# Designing a nanobody against RelE

The target was the bacterial translation repressor RelE.

Target sequence: MSYTVVLTNPAKKQIRKLPRSVQEQIIFMLEGLSEDPRPYHSTKLVGHQTAWRIKVGQYRVIYDIFDAELVVSVVRAAHRREVYR

Starting nanobody, numbered sequentially along the chain: QVQLQESGGGLEQPGGSLRLSCATSGVKSSFFKMGWYRQAPGKQRELVATFNDYLENKYADFVEGRFTISRDNAKNTVYLQMNGLRPEDTAVYYCHAAQYVRRRGKNAVYWGQGTQVTVSS

This is the structural model for those sequences.
Amino acid sequence: MSYTVVLTNPAKKQIRKLPRSVQEQIIFMLEGLSEDPRPYHSTKLVGHQTAWRIKVGQYRVIYDIFDAELVVSVVRAAHRREVYR
Amino acid sequence: QVQLQESGGGLEQPGGSLRLSCATSGVKSSFFKMGWYRQAPGKQRELVATFNDYLENKYADFVEGRFTISRDNAKNTVYLQMNGLRPEDTAVYYCHAAQYVRRRGKNAVYWGQGTQVTVSS
């Protein structure tokens, strides 16, 4: 079962601002999410219905999982201090 | 098992054009990231251009709008259209591709054997 991974426009803009090495790691992670949207090292966010988080160094990627649609929507990517604002 | 084969290199005059191709085999699905690197004699391998399934294409600064990376509809072949060629573009050009390998929990990176591009005045 494969998920379609999409990025919101805000998430794209945020990722573009990150160091190149972090962008490359995020791209790799997104491909992994299409195969498994809930890998062992991901965390469901408390107080959210569909939101999950994965760490990339000091950066965090927030995404929503929509199982009925087989969609993962990446909504934020930022430094750990900024990602929850 | 995964093989990348470059073609389309050769000898060209300054200002000329070449189109490099990289065919992939041993994989049924497209790679999520593909690109081109180059290496001139006595220099380190350097990025030329990449694309991926999620973000816009990237080009090295020295490309200055002269090269365009693309992929065919079947996602088995990546191209580099090289226009406005300069003597400093002389190098071996290598195809690069990445795929996620679920069994290893890591990306896998593959390289072609290279194709020579020579630009001489």

All structures and binding effects here were computed rather than measured, and they may be mistaken.

## CDR2 and CDR3 along the target's helices

The first design, D53L, replaced a CDR2 aspartate lying near the like-charged target residue E31. The calculation disfavored it. No reliable binding arrangement emerged, and the contacts did not explain why removing an apparent repulsion should hurt.

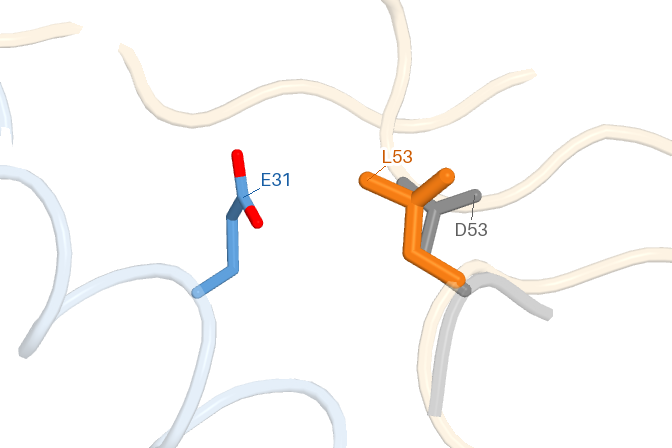
D53L beside target E31, with the old side chain in gray, the new one in orange and target residues in blue. Dashes in these pictures mark polar contacts in a single prediction; the text goes by what most predictions agree on, which may be fewer bonds.

E56G removed a CDR2 side chain that rested against target R16 and formed a salt bridge with it. This design was expected to be a much weaker binder. Its placement was uncertain, plausibly because glycine gave up the charge pair and loosened the loop.

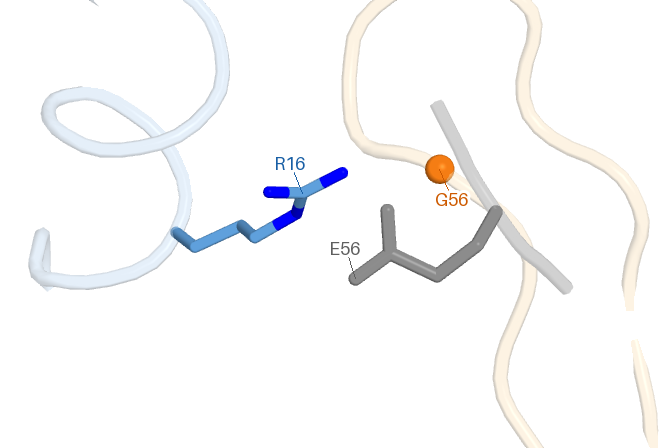
E56G near target R16, with the variant overlaid on the earlier design's pose.

In CDR3, G105E replaced a glycine that only grazed target F28. The swap was predicted to destabilize the complex greatly, and left no dependable pose. So slight a contact explained little, though the loop may have needed glycine's flexibility.

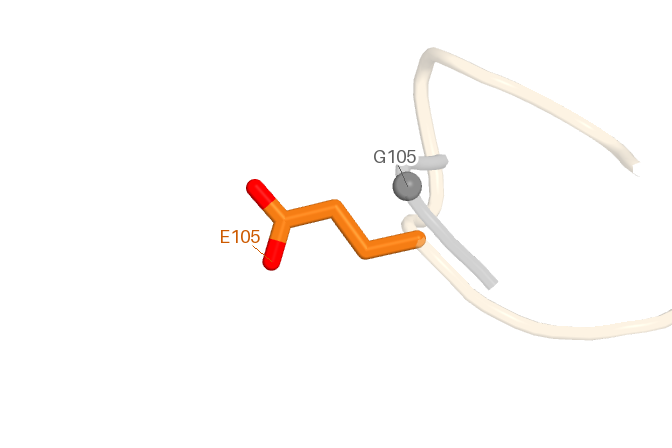
G105E, with no target residue close enough to be drawn.

The nanobody's Y54, in CDR2, lay against target V5, L7, I27, L30 and E31, and hydrogen-bonded to E31. Y54F was far inferior by the score and could not be placed with confidence. Since phenylalanine lacks only the hydroxyl, the hydrogen bond probably mattered.

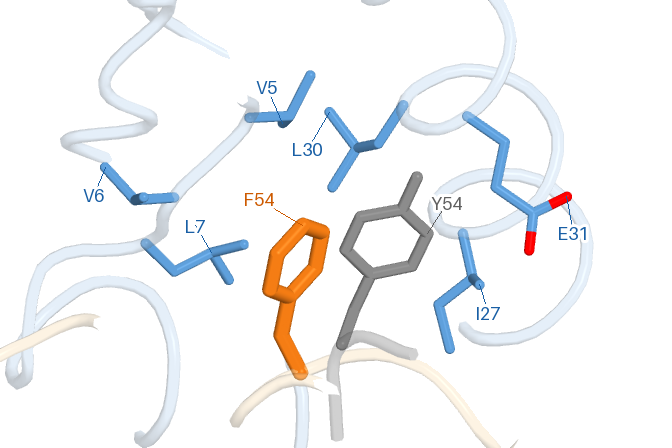
Y54F among target V5, L7, I27, L30 and E31.

N52K lengthened a CDR2 residue that touched target I27 and gave it a positive charge. The calculation strongly disfavored it. No convincing complex formed in the model, perhaps because lysine was too large for the space.

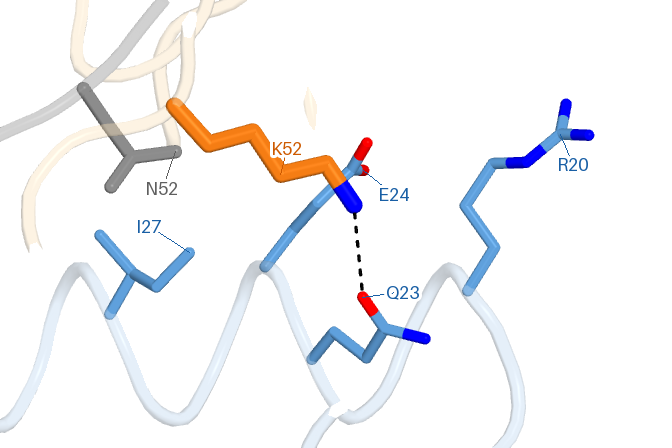
N52K near target R20, Q23, E24 and I27.

Y100R exchanged a CDR3 tyrosine that contacted target F28, E31 and G32. The design was expected to be a stronger binder. Arginine gave up F28, kept the other contacts and formed a salt bridge with target E35, so a positive charge apparently suited this acidic patch better than a ring. This design became the parent sequence.

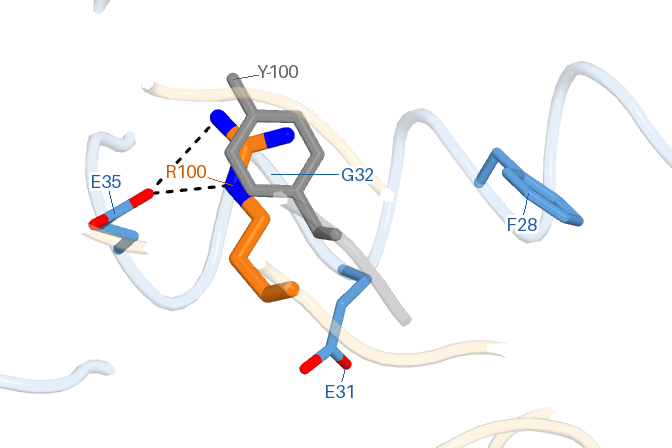
Y100R with target F28, E31, G32 and E35.

## Around target I27, F28 and E31

F32H altered a CDR1 ring that sat against target I27, F28 and E31. It was predicted to destabilize the complex severely. The model offered no trustworthy pose, and the smaller, more polar histidine was probably a poor partner for I27 and F28.

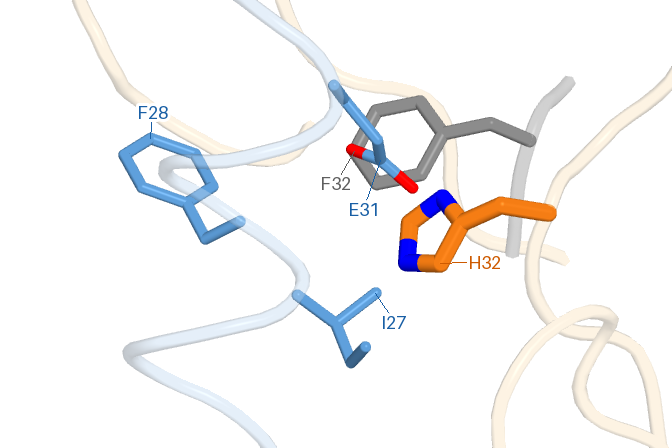
F32H facing target I27, F28 and E31.

N107R replaced a CDR3 asparagine that touched target F28 and hydrogen-bonded to its backbone. By the score, it was inferior to the parent sequence. Arginine kept the contact but lost the bond, and the nanobody's A98 and V109 came away from F28. These losses seemingly outweighed new contacts from the nanobody's R100 to F28 and from its Y54 to the backbone of target E31.

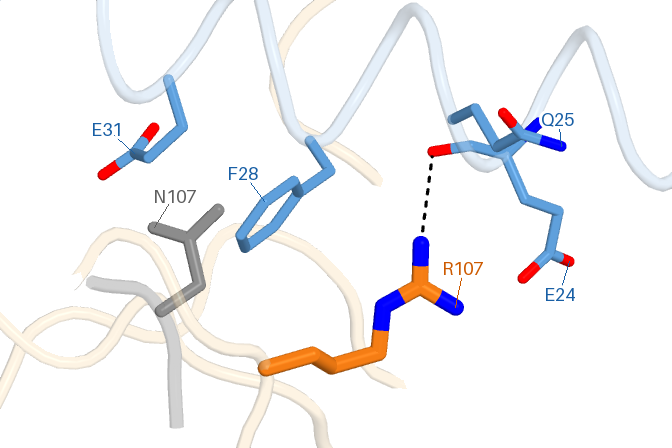
N107R near target E24, Q25, F28 and E31.

Y54V put a short, branched side chain in place of the tyrosine that spanned target V5, L7, I27, L30 and E31. A much weaker binder was expected. The pose was unresolved, and valine presumably could neither fill the hydrophobic site nor bond to E31.

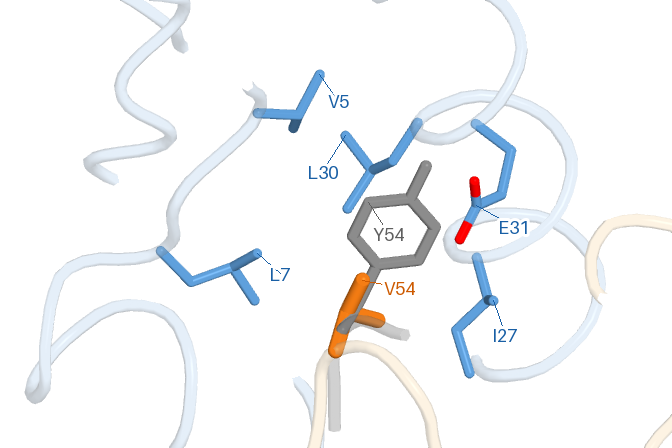
Y54V with target V5, L7, I27, L30 and E31.

R100E reversed the charge of the CDR3 residue that touched target E31 and G32 and paired with E35. The calculation disfavored it heavily and found no reliable pose. Repulsion from the two target glutamates was the likely cause.

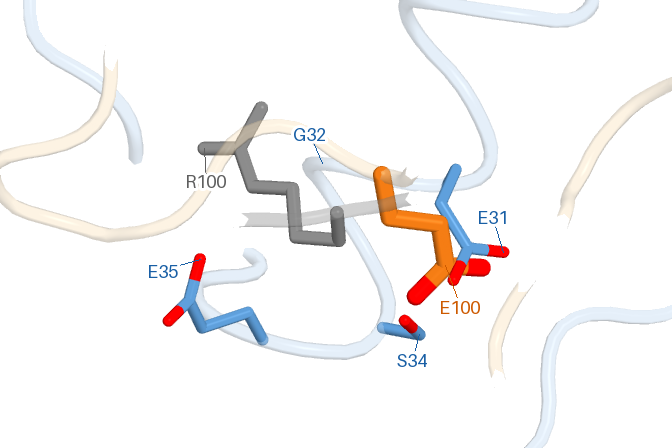
R100E, overlaid on the earlier design's pose, near target E31, G32, S34 and E35.

R100D replaced the same partner of target E35 with a shorter acid. It was far inferior by the score, also without a credible placement. With arginine ahead of tyrosine and both acids well behind arginine, charge appeared to govern this position.

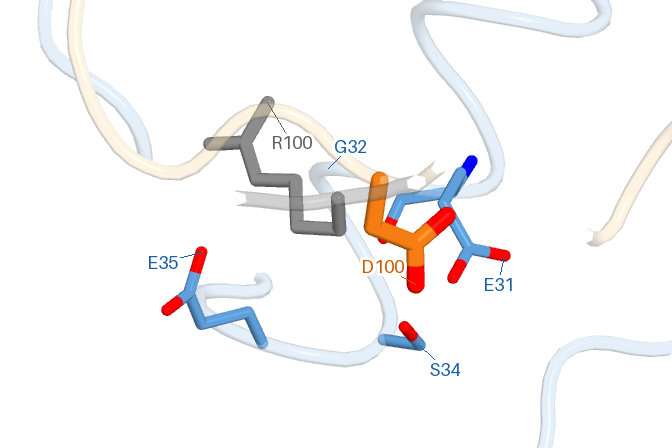
R100D, overlaid on the earlier design's pose, near target E31, G32, S34 and E35.

A98L enlarged a CDR3 alanine in contact with target F28. The swap was predicted to destabilize the complex markedly. The nanobody could not be positioned reliably, which suggested that there was little spare room beside the target's ring, even for a hydrophobic group.

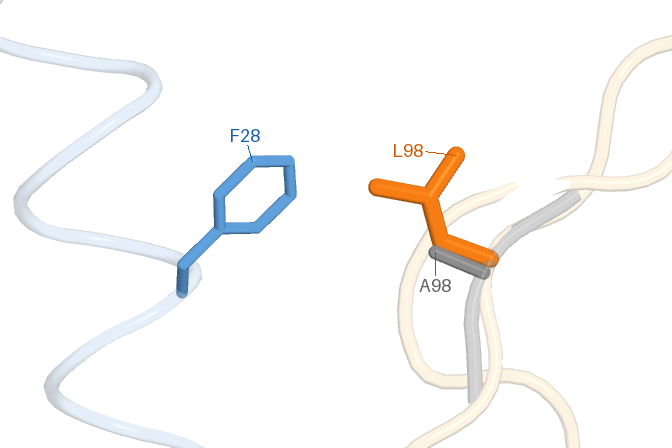
A98L beside target F28.

Y54F was next made in the parent sequence carrying R100, again removing the hydroxyl that bonded to target E31. It was strongly disfavored by the calculation, and the pose remained doubtful. The salt bridge available at position 100 evidently did not compensate.

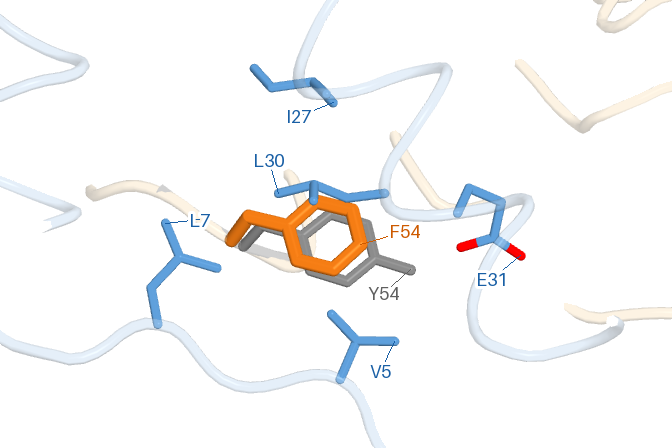
Y54F with target V5, L7, I27, L30 and E31.

## CDR2 near target R16 and R20

E56G was also made in this parent sequence, where the glutamate still paired with target R16. The design was expected to be a weaker binder. Glycine scarcely reached R16, and the nanobody shifted: its L55 backbone bonded to R16 and its R100 touched target F28 and bonded to that residue's backbone, while its F32 and A98 left F28. Its D53 also moved away from target E31, but the rearrangement apparently did not repay the lost salt bridge.

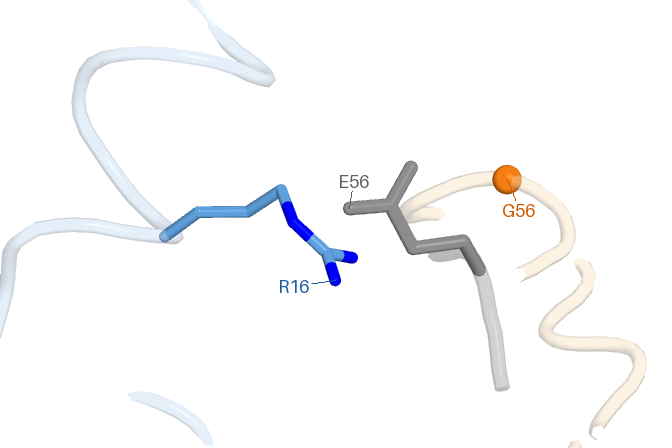
E56G beside target R16.

K58E reversed the charge of a CDR2 lysine that hydrogen-bonded to target Q23 and, in the starting design, had lain near target R20. The swap was predicted to stabilize the complex greatly. E58 rested against R20 and formed salt bridges with both R16 and R20, while the nanobody's E56 lost its bridge to R16 and its R100 lost contact with target G32. An acid serving both arginines probably fitted this basic patch far better than another positive charge. The new parent sequence carried Y100R/K58E.

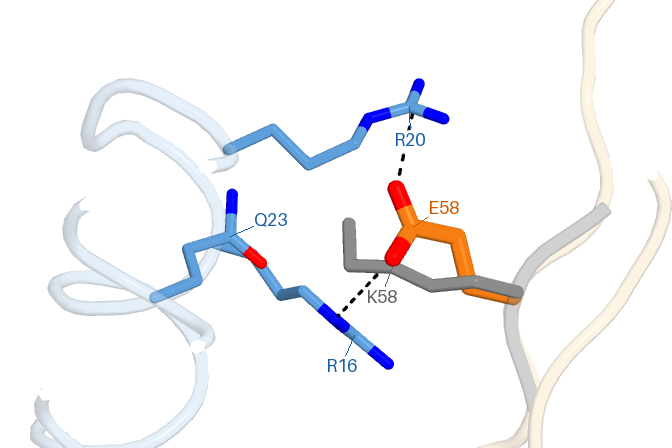
K58E with target R16, R20 and Q23.

## The hydrophobic surface around target I27

N52L made the nanobody's small polar neighbor of target I27 hydrophobic. The result was far inferior by the score. Leucine touched target Q23, E24 and I27, and the nanobody's R100 reached F28. However, its Y54 lost the hydrogen bond to target E31, R100 left E31, and A98 left F28. As suspected for lysine, a bulkier residue here seemed to disturb the surrounding fit.

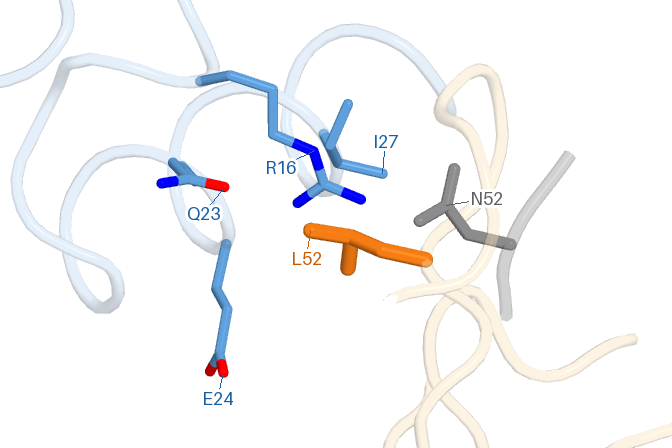
N52L near target R16, Q23, E24 and I27.

F32H was made in the new parent sequence, where phenylalanine still covered target I27, F28 and E31. The calculation disfavored it by a wide margin. Histidine kept only E31. The nanobody's N52 also lost I27, A98 lost F28, and N107 lost its bond to the F28 backbone, suggesting that the hydrophobic ring helped seat its neighbors.

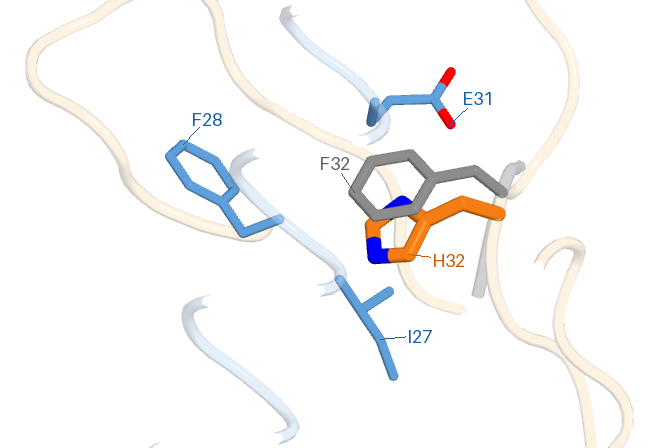
F32H with target I27, F28 and E31.

Y54F, made in the same background, again took away the hydroxyl bonded to target E31. It was expected to be a far weaker binder. This time the modelled ring kept all of its packing partners and lost only the hydrogen bond, the clearest evidence that the hydroxyl itself mattered.

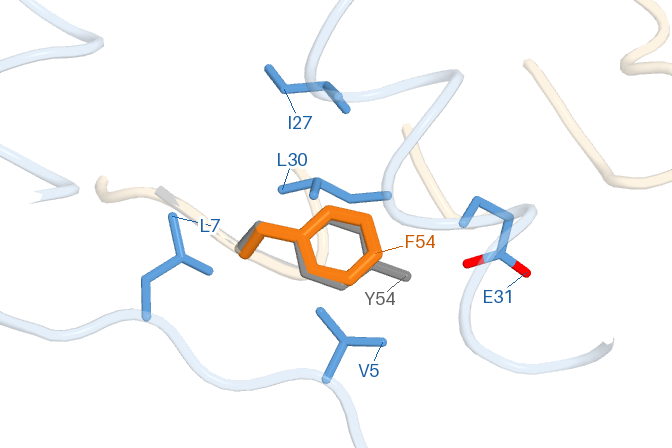
Y54F among target V5, L7, I27, L30 and E31.

Y54M offered a flexible hydrophobic chain in place of the ring that contacted target V5, L7, I27, L30 and E31. It was predicted to destabilize the complex substantially, and no well-defined pose was found. Like phenylalanine and valine, methionine could not donate a hydrogen bond to E31, a likely shared cause.

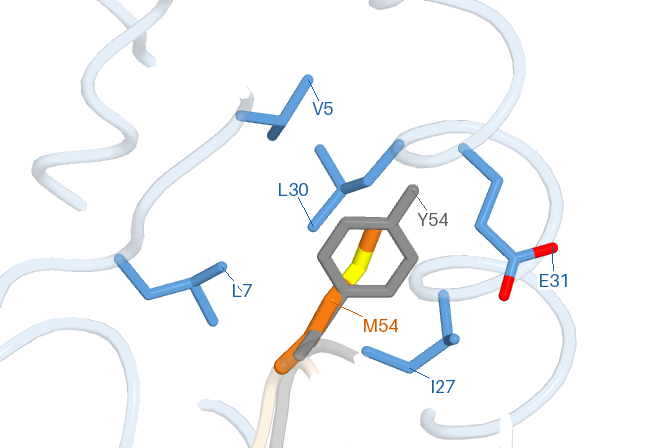
Y54M with target V5, L7, I27, L30 and E31.

## What the predictions favor on RelE

The best design was Y100R/K58E. It was expected to be a much stronger binder than the starting nanobody, although its interface was modelled with only moderate confidence.

Its sequence: QVQLQESGGGLEQPGGSLRLSCATSGVKSSFFKMGWYRQAPGKQRELVATFNDYLENEYADFVEGRFTISRDNAKNTVYLQMNGLRPEDTAVYYCHAAQRVRRRGKNAVYWGQGTQVTVSS

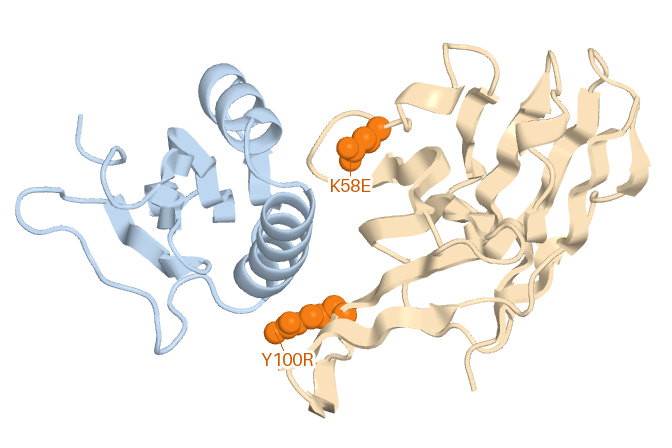
The whole final complex, with the target in pale blue, the nanobody in pale orange and the side chains that differ from the start as orange spheres.

The predictions favored a closely fitted hydrophobic center flanked by complementary charges. In the center, nanobody position 54 called for tyrosine, with its ring against target V5, L7, I27 and L30 and its hydroxyl bonded to E31. Position 32 preferred phenylalanine to histidine over target I27 and F28. Compact residues were favored nearby: N52 beside target I27, A98 beside F28, and N107 bonded to the F28 backbone.

On the flanks, the calculation favored glutamate at nanobody position 58 for target R16 and R20, and arginine at position 100 for target E35. The nanobody's K33 also paired with target E24, though no swap tested it.

The predictions argued against an acid at position 100, extra bulk at 52, 98 or 107, and loss of the Y54 hydroxyl. They also favored keeping E56, tested only before K58E, along with D53 and G105, whose value the contacts did not explain.